The target was an ImmA/IrrE family metallo-endopeptidase from Rhodococcus, possibly a single domain of it.

Target sequence: MNLYMAAAAAGLIVVEGDLPEHEPSRYYHSHRCIVLRSGMPRADVRTALGHELGHADHGHLCSYDDEQTAKQERQADEYAARLLITNETYAAAEKEHGSHVGAIAHQLEVLPRLVHVWRDLYQRKGPASLVPGRCNSLCNAVPNRRTS

Starting minibinder: MKLLTLKEVEEALGLIRNAGFKATPREDGDSFVIEVTDLDDPERTEEFWISKFMSLPQLRAAMEFIIDYMKALRNR

Modelled complex:
Amino acid sequence: MNLYMAAAAAGLIVVEGDLPEHEPSRYYHSHRCIVLRSGMPRADVRTALGHELGHADHGHLCSYDDEQTAKQERQADEYAARLLITNETYAAAEKEHGSHVGAIAHQLEVLPRLVHVWRDLYQRKGPASLVPGRCNSLCNAVPNRRTS
Amino acid sequence: MKLLTLKEVEEALGLIRNAGFKATPREDGDSFVIEVTDLDDPERTEEFWISKFMSLPQLRAAMEFIIDYMKALRNR
């Protein structure tokens, strides 16, 4: 999947720019613009952009300036995991590498954090919760400012 | 999907130039890279990568974002 096209479909603009080392991405709500730090490895780019798309899909972008960030961050990571990891690609990686999270993440071109998130989702909610597109409600879920 | 042309990007860069910035495009794969320099403070130079897959309205919005970003740097 081309994540830049997915962001465009959600009405988001993605640019790469010069961000500090501790900031892989930054979101400017007034412009609906995601800035990705330039020069990041592909796994970092995919993970960061998938995460920001998760915030957009859940409507975290508008009136939620509140310190519920841990919950929102988890929801964004769950979205990214569903978007970037499929039952088929995970099974192929596990067949090749066993249960080695680092090797699986490397093959899936995501950070190891998302492999852990994906496994947790699979254990709790079953394969149906991991179908791409069921969680990709970007076109349906973003009323401005009030709800997601 | 139609890819942005250099001509379309050059026209959109007029927005940045009218705002008091020097803007120089180059192609890099599926992106244009825009080097933007503040004419009032030349040490403020940034590069932005713009996808060739943007629509023209999205390109315009990206230019407006770049302008606001560069103006915000003036307060450093």

All structures and all effects of sequence changes described here were computed predictions, not measurements.

## Mutant 1: Q58H/D68S

After Q58H/D68S, the binder was predicted to bind more loosely. Both positions lay in the binder's second helix, where Gln58 had hydrogen-bonded to the backbone of target Ala8, and Asp68 had touched and hydrogen-bonded to target His31. Histidine and the short serine may have failed to reproduce those bonds, but the mutant could not be placed reliably on the target. The starting design remained the parent sequence.

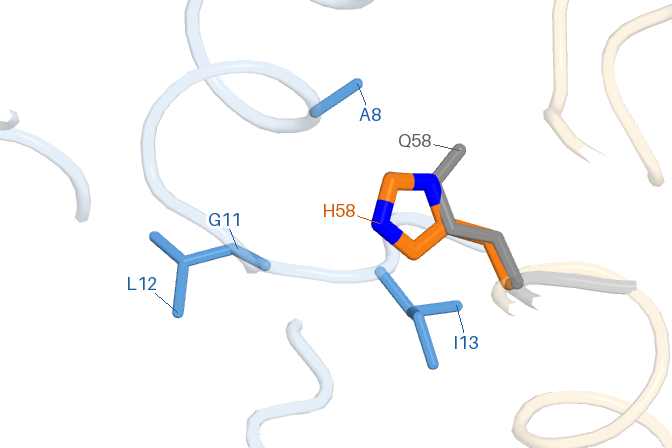
Q58H laid onto the parent's pose, with the old side chain gray, the new one orange, and target Ala8, Gly11, Leu12 and Ile13 blue. Dashes in these pictures mark polar contacts in a single prediction; only those that persist from model to model count as bonds in the text.

## Mutant 2: F48R/Y69L

The F48R/Y69L change appeared to hurt predicted binding badly. Phe48, in the binder's third strand, had only grazed target Glu16, while Tyr69, in the second helix, had rested against target Tyr28. The mutant had no dependable binding position. Losing either aromatic ring could have been responsible, and neither replacement was kept.

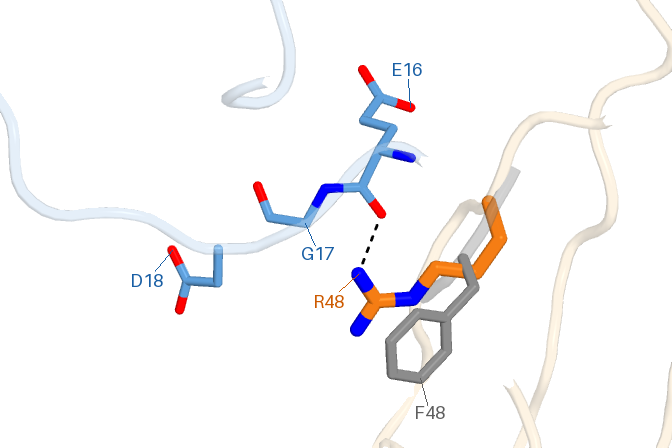
F48R beside target Glu16, Gly17 and Asp18.

## Mutant 3: F48K/Q58N

With F48K/Q58N in the binder, the complex was expected to be less stable. Lysine put a flexible, charged chain where the ring of Phe48 had been. Asparagine retained the amide of Gln58 but was one carbon shorter, perhaps too short to reach the backbone of target Ala8. The new contacts were uncertain, and the pair was discarded.

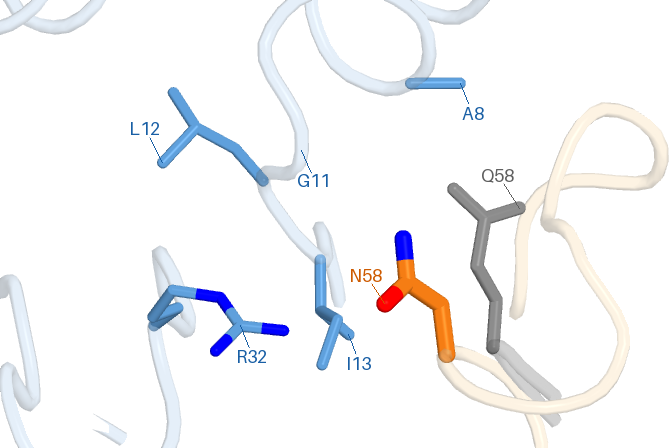
Q58N near target Ala8, Gly11, Leu12, Ile13 and Arg32.

## Mutant 4: F65Y

When F65Y was made, the binder was predicted to bind the target far worse. Phe65, in the second helix, had nestled among target Tyr28, His31, Cys33 and Val35. Tyrosine added only a hydroxyl, yet the model could no longer settle on a complex. The likely lesson was that this snug, largely nonpolar site had neither room nor a bonding partner for a polar tip. Phe65 stayed.

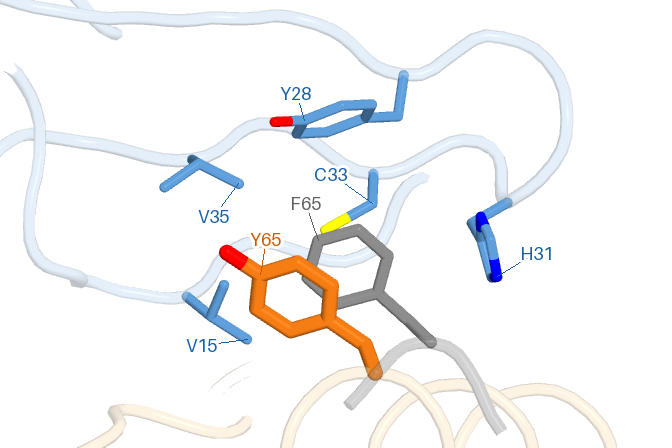
F65Y among target Val15, Tyr28, His31, Cys33 and Val35.

## Mutant 5: E47Y

After E47Y, the modelled binder bound about as before. Glu47, in the third strand, had only brushed target Glu16 and Gly17, and tyrosine did the same. Exchanging a charge for a ring probably mattered little because neither side chain engaged the target closely. The parent sequence was unchanged.

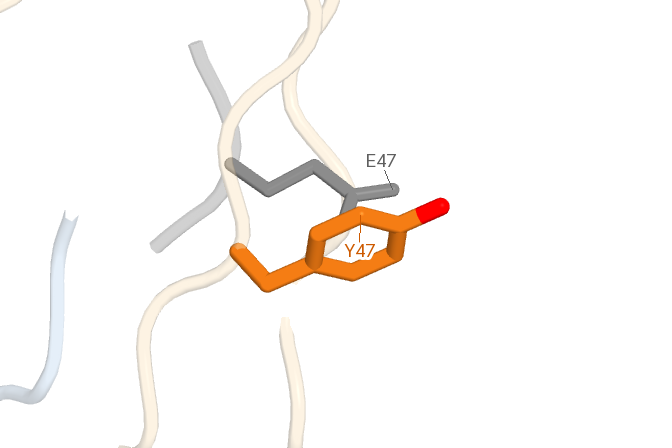
E47Y, with no target residue near enough to be drawn.

## Mutant 6: Q58V/A61W

The Q58V/A61W change seemed to weaken predicted binding greatly. The valine side chain could not donate the hydrogen bond that Gln58 had made to target Ala8. One helical turn away, the small Ala61 had lain just within reach of target Ile13, and tryptophan may have been too bulky there. With no reliable placement of the mutant, these remained guesses, and both replacements were dropped.

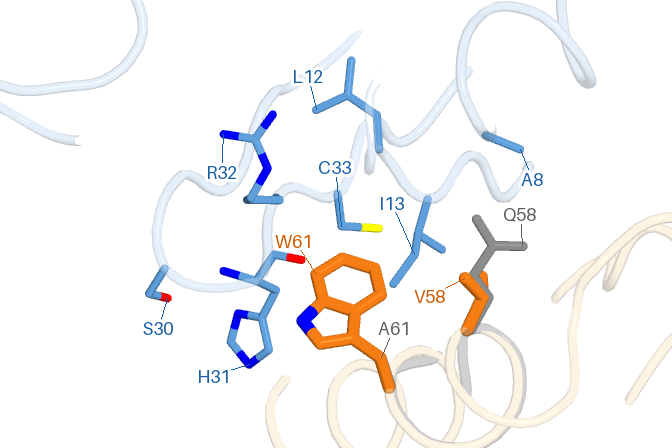
Q58V/A61W laid onto the parent's pose, near target Ala8, Ile13, His31 and Cys33.

## Mutant 7: F48M/A62G

Once the binder acquired F48M/A62G, the computed complex was less stable. Phe48 had made only glancing contact with target Glu16, as had Ala62 with target Ile13, so these contacts explained little, and the mutant's own were uncertain. Methionine lacked the rigid ring, and glycine tends to destabilize helices, so either might have loosened the binder's structure. Neither was retained.

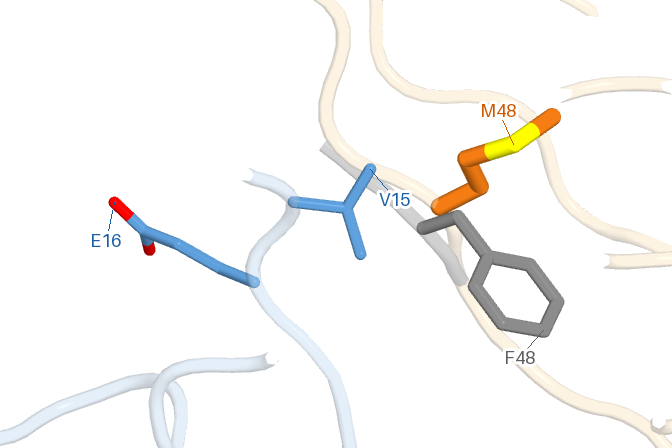
F48M laid onto the parent's pose, beside target Val15 and Glu16.

## Mutant 8: A61E/F65Y

With A61E/F65Y, the binder was expected to bind the target much worse, and no trustworthy arrangement of the complex emerged. Glutamate brought a charge close to the nonpolar target Ile13, while tyrosine again brought a hydroxyl to the site around target Tyr28 and Val35. Since F65Y alone had already caused a large predicted loss, this mutant said little about Glu61. It was set aside.

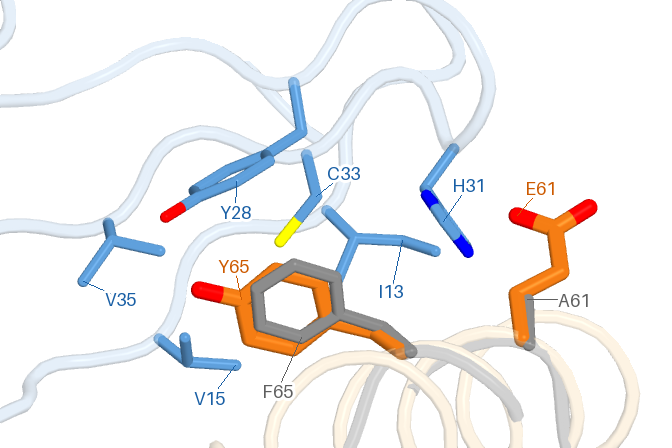
A61E/F65Y laid onto the parent's pose, among target Ile13, Val15, Tyr28, His31, Cys33 and Val35.

## Mutant 9: Q58R/A61V

After Q58R/A61V, the binder likely bound more loosely, according to the prediction. Arginine could donate hydrogen bonds, but it was longer than Gln58 and charged, and may have fitted poorly at the backbone of target Ala8. Valine added modest nonpolar bulk near target Ile13. The mutant's position on the target was unresolved and the two effects could not be separated, so the parent sequence stood.

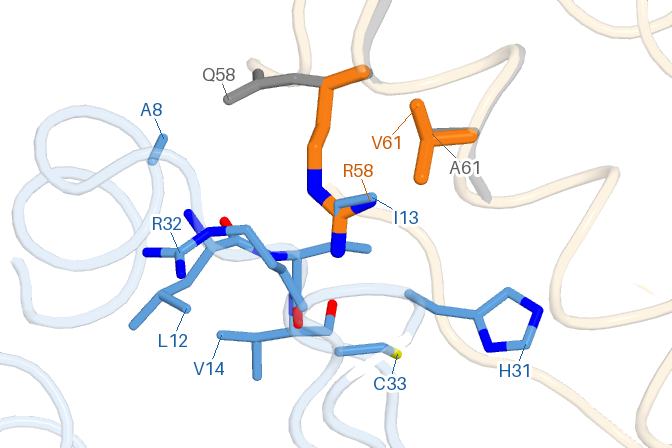
Q58R/A61V laid onto the parent's pose, near target Ala8, Ile13, His31 and Cys33.

## Mutant 10: W49R/D68F

The W49R/D68F change appeared to help predicted binding greatly. Trp49, in the third strand, had lain against target Glu16 and shared a backbone hydrogen bond with it. Arg49 preserved both interactions and added a salt bridge to the same glutamate. Phe68 gave up the hydrogen bond from Asp68 to target His31, but laid its ring against both His31 and Tyr28.

Elsewhere, binder Ser51 came into contact with target Tyr4, and Gln58 settled against target Ala8. Charge pairing and broader aromatic packing were both plausible causes, and neither was tested alone. This mutant became the parent sequence.

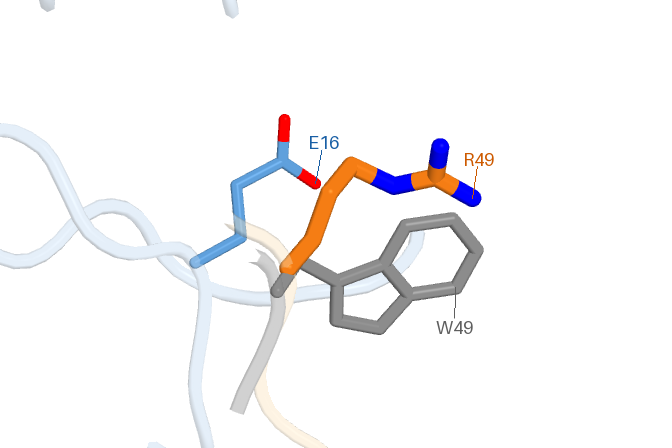
W49R beside target Glu16.

## Mutant 11: Q58H/Y69F

With Q58H/Y69F added, the complex was predicted to be less stable. His58 lay against target Gly11, losing both the contact and the backbone hydrogen bond that Gln58 had made with Ala8. In the current parent sequence, Tyr69 hydrogen-bonded to the backbone of target Asp18, whereas Phe69, lacking the hydroxyl, only skimmed Asp18 and Tyr28. Each replacement thus removed a bond to the target's main chain, a plausible reason for the loss. Neither was carried forward.

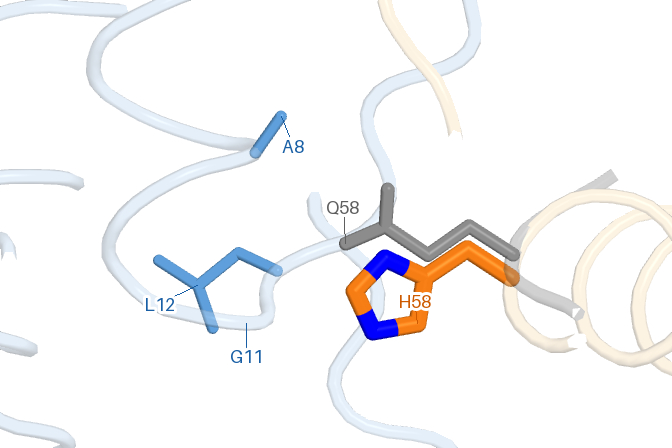
Q58H near target Ala8, Gly11 and Leu12.

## Mutant 12: T45S

When T45S was made, the binder was computed to bind about equally well. Neither threonine nor serine at this third-strand position had lasting contact with the target, so removing a methyl group presumably left the interface undisturbed. Thr45 was retained.

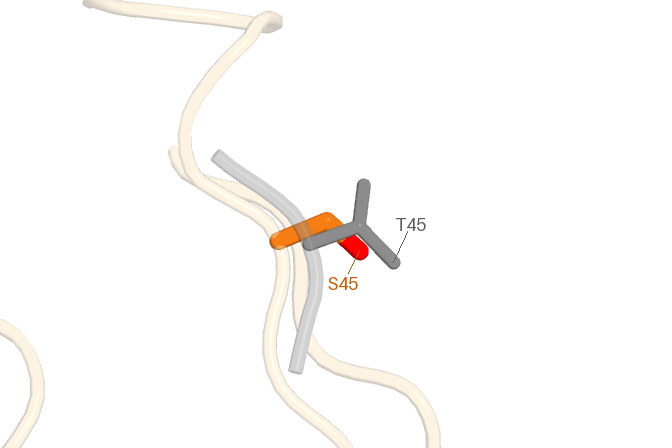
T45S, with no target residue close enough to be shown.

## Mutant 13: F53Q/F68H

After F53Q/F68H, the binder was expected to bind far more loosely. Phe53, in a binder loop, had covered target Asn2 and Met5, but glutamine made no persistent contact. His68 still met target His31 but no longer reached Tyr28. Binder Gln58, though unchanged, also lost its hydrogen bond and packing with target Ala8. Trading two hydrophobic rings for more polar groups apparently loosened the interface beyond the replaced sites, and the mutant was rejected.

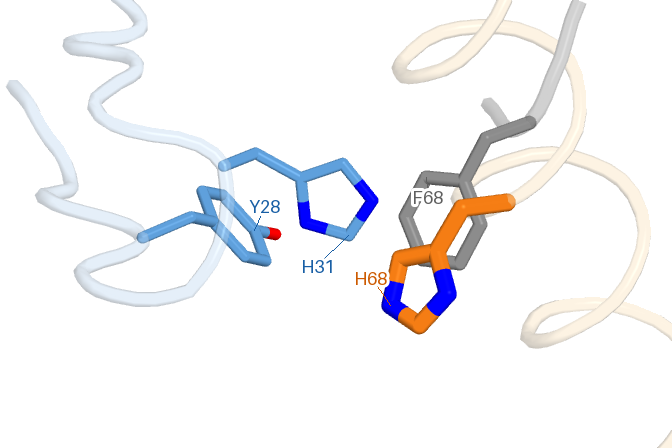
F68H beside target Tyr28 and His31.

## Mutant 14: E46R/R49T

The E46R/R49T change seemed to do little to predicted binding. Glu46, in the third strand, had sat near the like charge of target Asp18, whereas Arg46 leaned against that aspartate and formed a salt bridge. Thr49 kept the backbone hydrogen bond and contact with target Glu16 but lost the salt bridge of Arg49. A gain at one position may have offset a loss at the other. The parent sequence was kept.

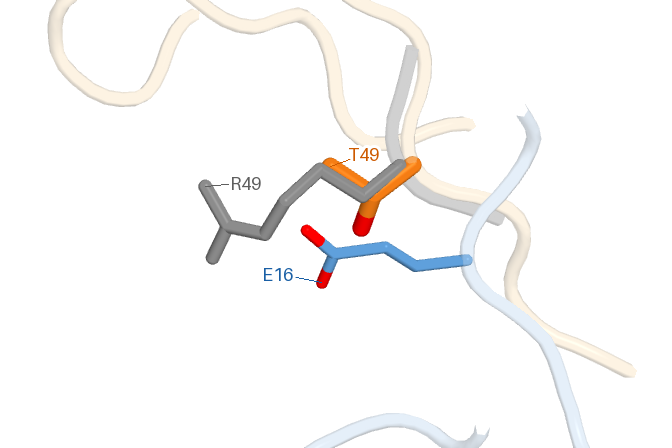
R49T beside target Glu16.

## Mutant 15: F65K

With F65K in the binder, the modelled complex was much less stable and had no well-defined geometry. Lysine offered a flexible chain and a positive charge where the ring of Phe65 had fitted among target Tyr28, His31, Cys33 and Val35. Together with F65Y, this suggested that the site needed a flat, wholly nonpolar side chain. Phe65 again stayed.

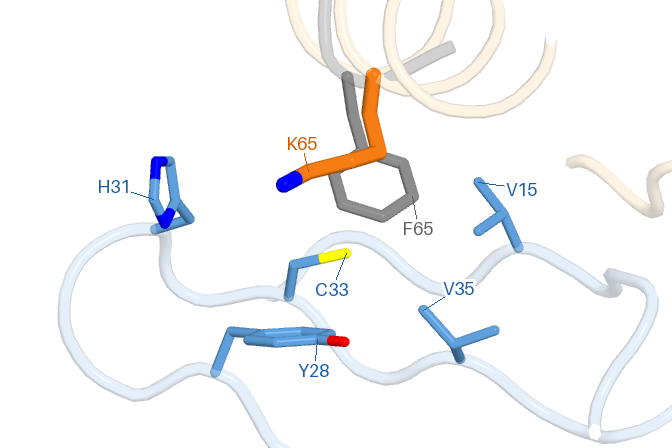
F65K among target Val15, Tyr28, His31, Cys33 and Val35.

## Mutant 16: E46D/A61V

When E46D/A61V was made, the binder was predicted to bind the target better. Asp46 remained near the like charge of target Asp18. Ala61 by now rested against target Ile13, and the larger valine continued that contact. Elsewhere, binder Tyr69 gained packing against target Tyr28, and binder Arg76 formed a salt bridge with Asp18.

Valine may have filled the space beside Ile13 more fully, but it was not tested alone. Its earlier appearance in a weaker mutant had been alongside Q58R and in a different parent. Both replacements entered the parent sequence.

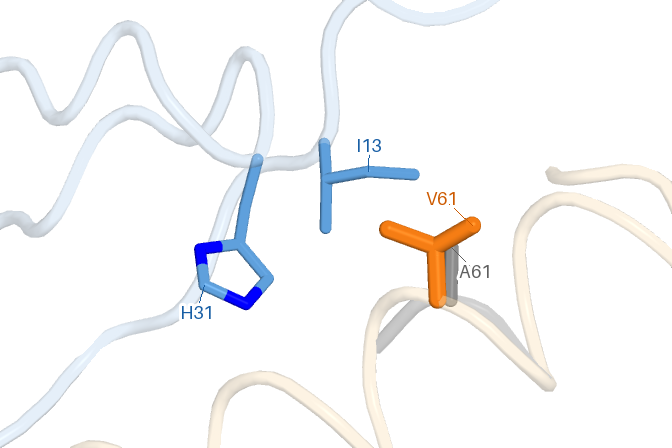
A61V beside target Ile13 and His31.

## Mutant 17: F48Y

After F48Y, the prediction was that the binder bound more tightly. In the current parent sequence Phe48 lay against target Val15, and Tyr48 did likewise, so the contacts did not explain the gain. Arginine, lysine and methionine here had each appeared in weaker double mutants, consistent with a preference for an aromatic ring. The added hydroxyl, costly at position 65, suited this position, and the mutant became the parent sequence.

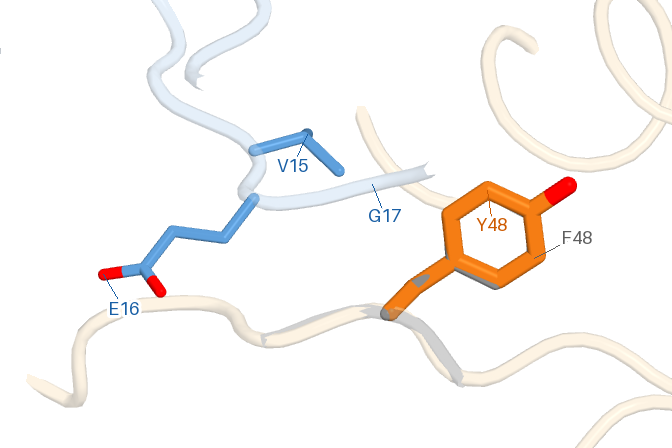
F48Y beside target Val15, Glu16 and Gly17.

## Mutant 18: P25V/M54L

The P25V/M54L change appeared to leave predicted binding about the same. Position 25, in the binder's first strand, had no consistent target contact as either proline or valine. In a binder loop, Leu54 pressed against target Ile13, which Met54 had only grazed, but binder Met1 lost its contact with target Ala8. These changes may have cancelled out, and the pair was not adopted.

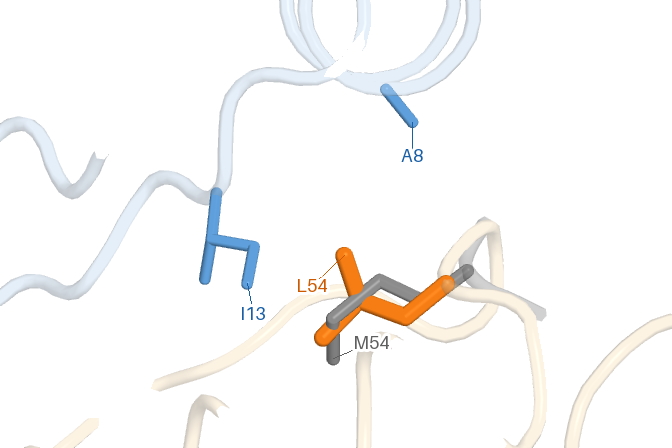
M54L near target Ala8 and Ile13.

## What the predictions favored

The best design was mutant 17, which carried E46D/F48Y/W49R/A61V/D68F. It had a confidently modelled interface and was predicted to bind far better than the starting design.

Final sequence: MKLLTLKEVEEALGLIRNAGFKATPREDGDSFVIEVTDLDDPERTDEYRISKFMSLPQLRVAMEFIIFYMKALRNR

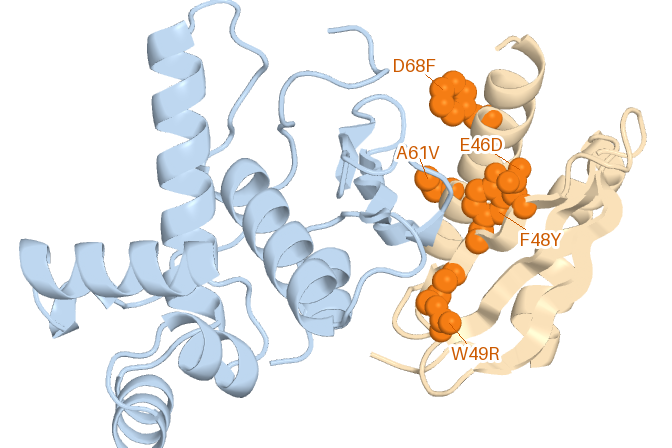
The whole final complex, with the target pale blue, the binder pale orange, and side chains that differ from the start as orange spheres.

The predictions favored a hydrophobic face on the binder's second helix. The clearest requirement was phenylalanine at 65, set among target Tyr28, His31, Cys33 and Val35. Beside it, Phe68 covered target Tyr28 and His31, and the compact Val61 met target Ile13 and His31. In the binder's loop, Phe53 extended the packing to target Asn2 and Met5. On either side of the helical patch, the favored side chains hydrogen-bonded to the target's backbone: Gln58 to Ala8 and Tyr69 to Asp18.

Along the binder's third strand, the predictions favored tyrosine at 48 against target Val15, and a backbone hydrogen bond from position 49 to target Glu16, with arginine adding a salt bridge. Position 46 had no settled charge preference, since the best design still placed an aspartate near target Asp18. Positions 45 and 47 tolerated the replacements tried.

The firmest thing to avoid was a hydroxyl or a charge at 65. Every mutant that replaced Gln58 or Tyr69, removed the ring at 48, or put polar residues in place of Phe53 and Phe68 was also predicted to bind worse, as were those with tryptophan or glutamate at 61. Those replacements all came in pairs, however, so their individual costs remained uncertain.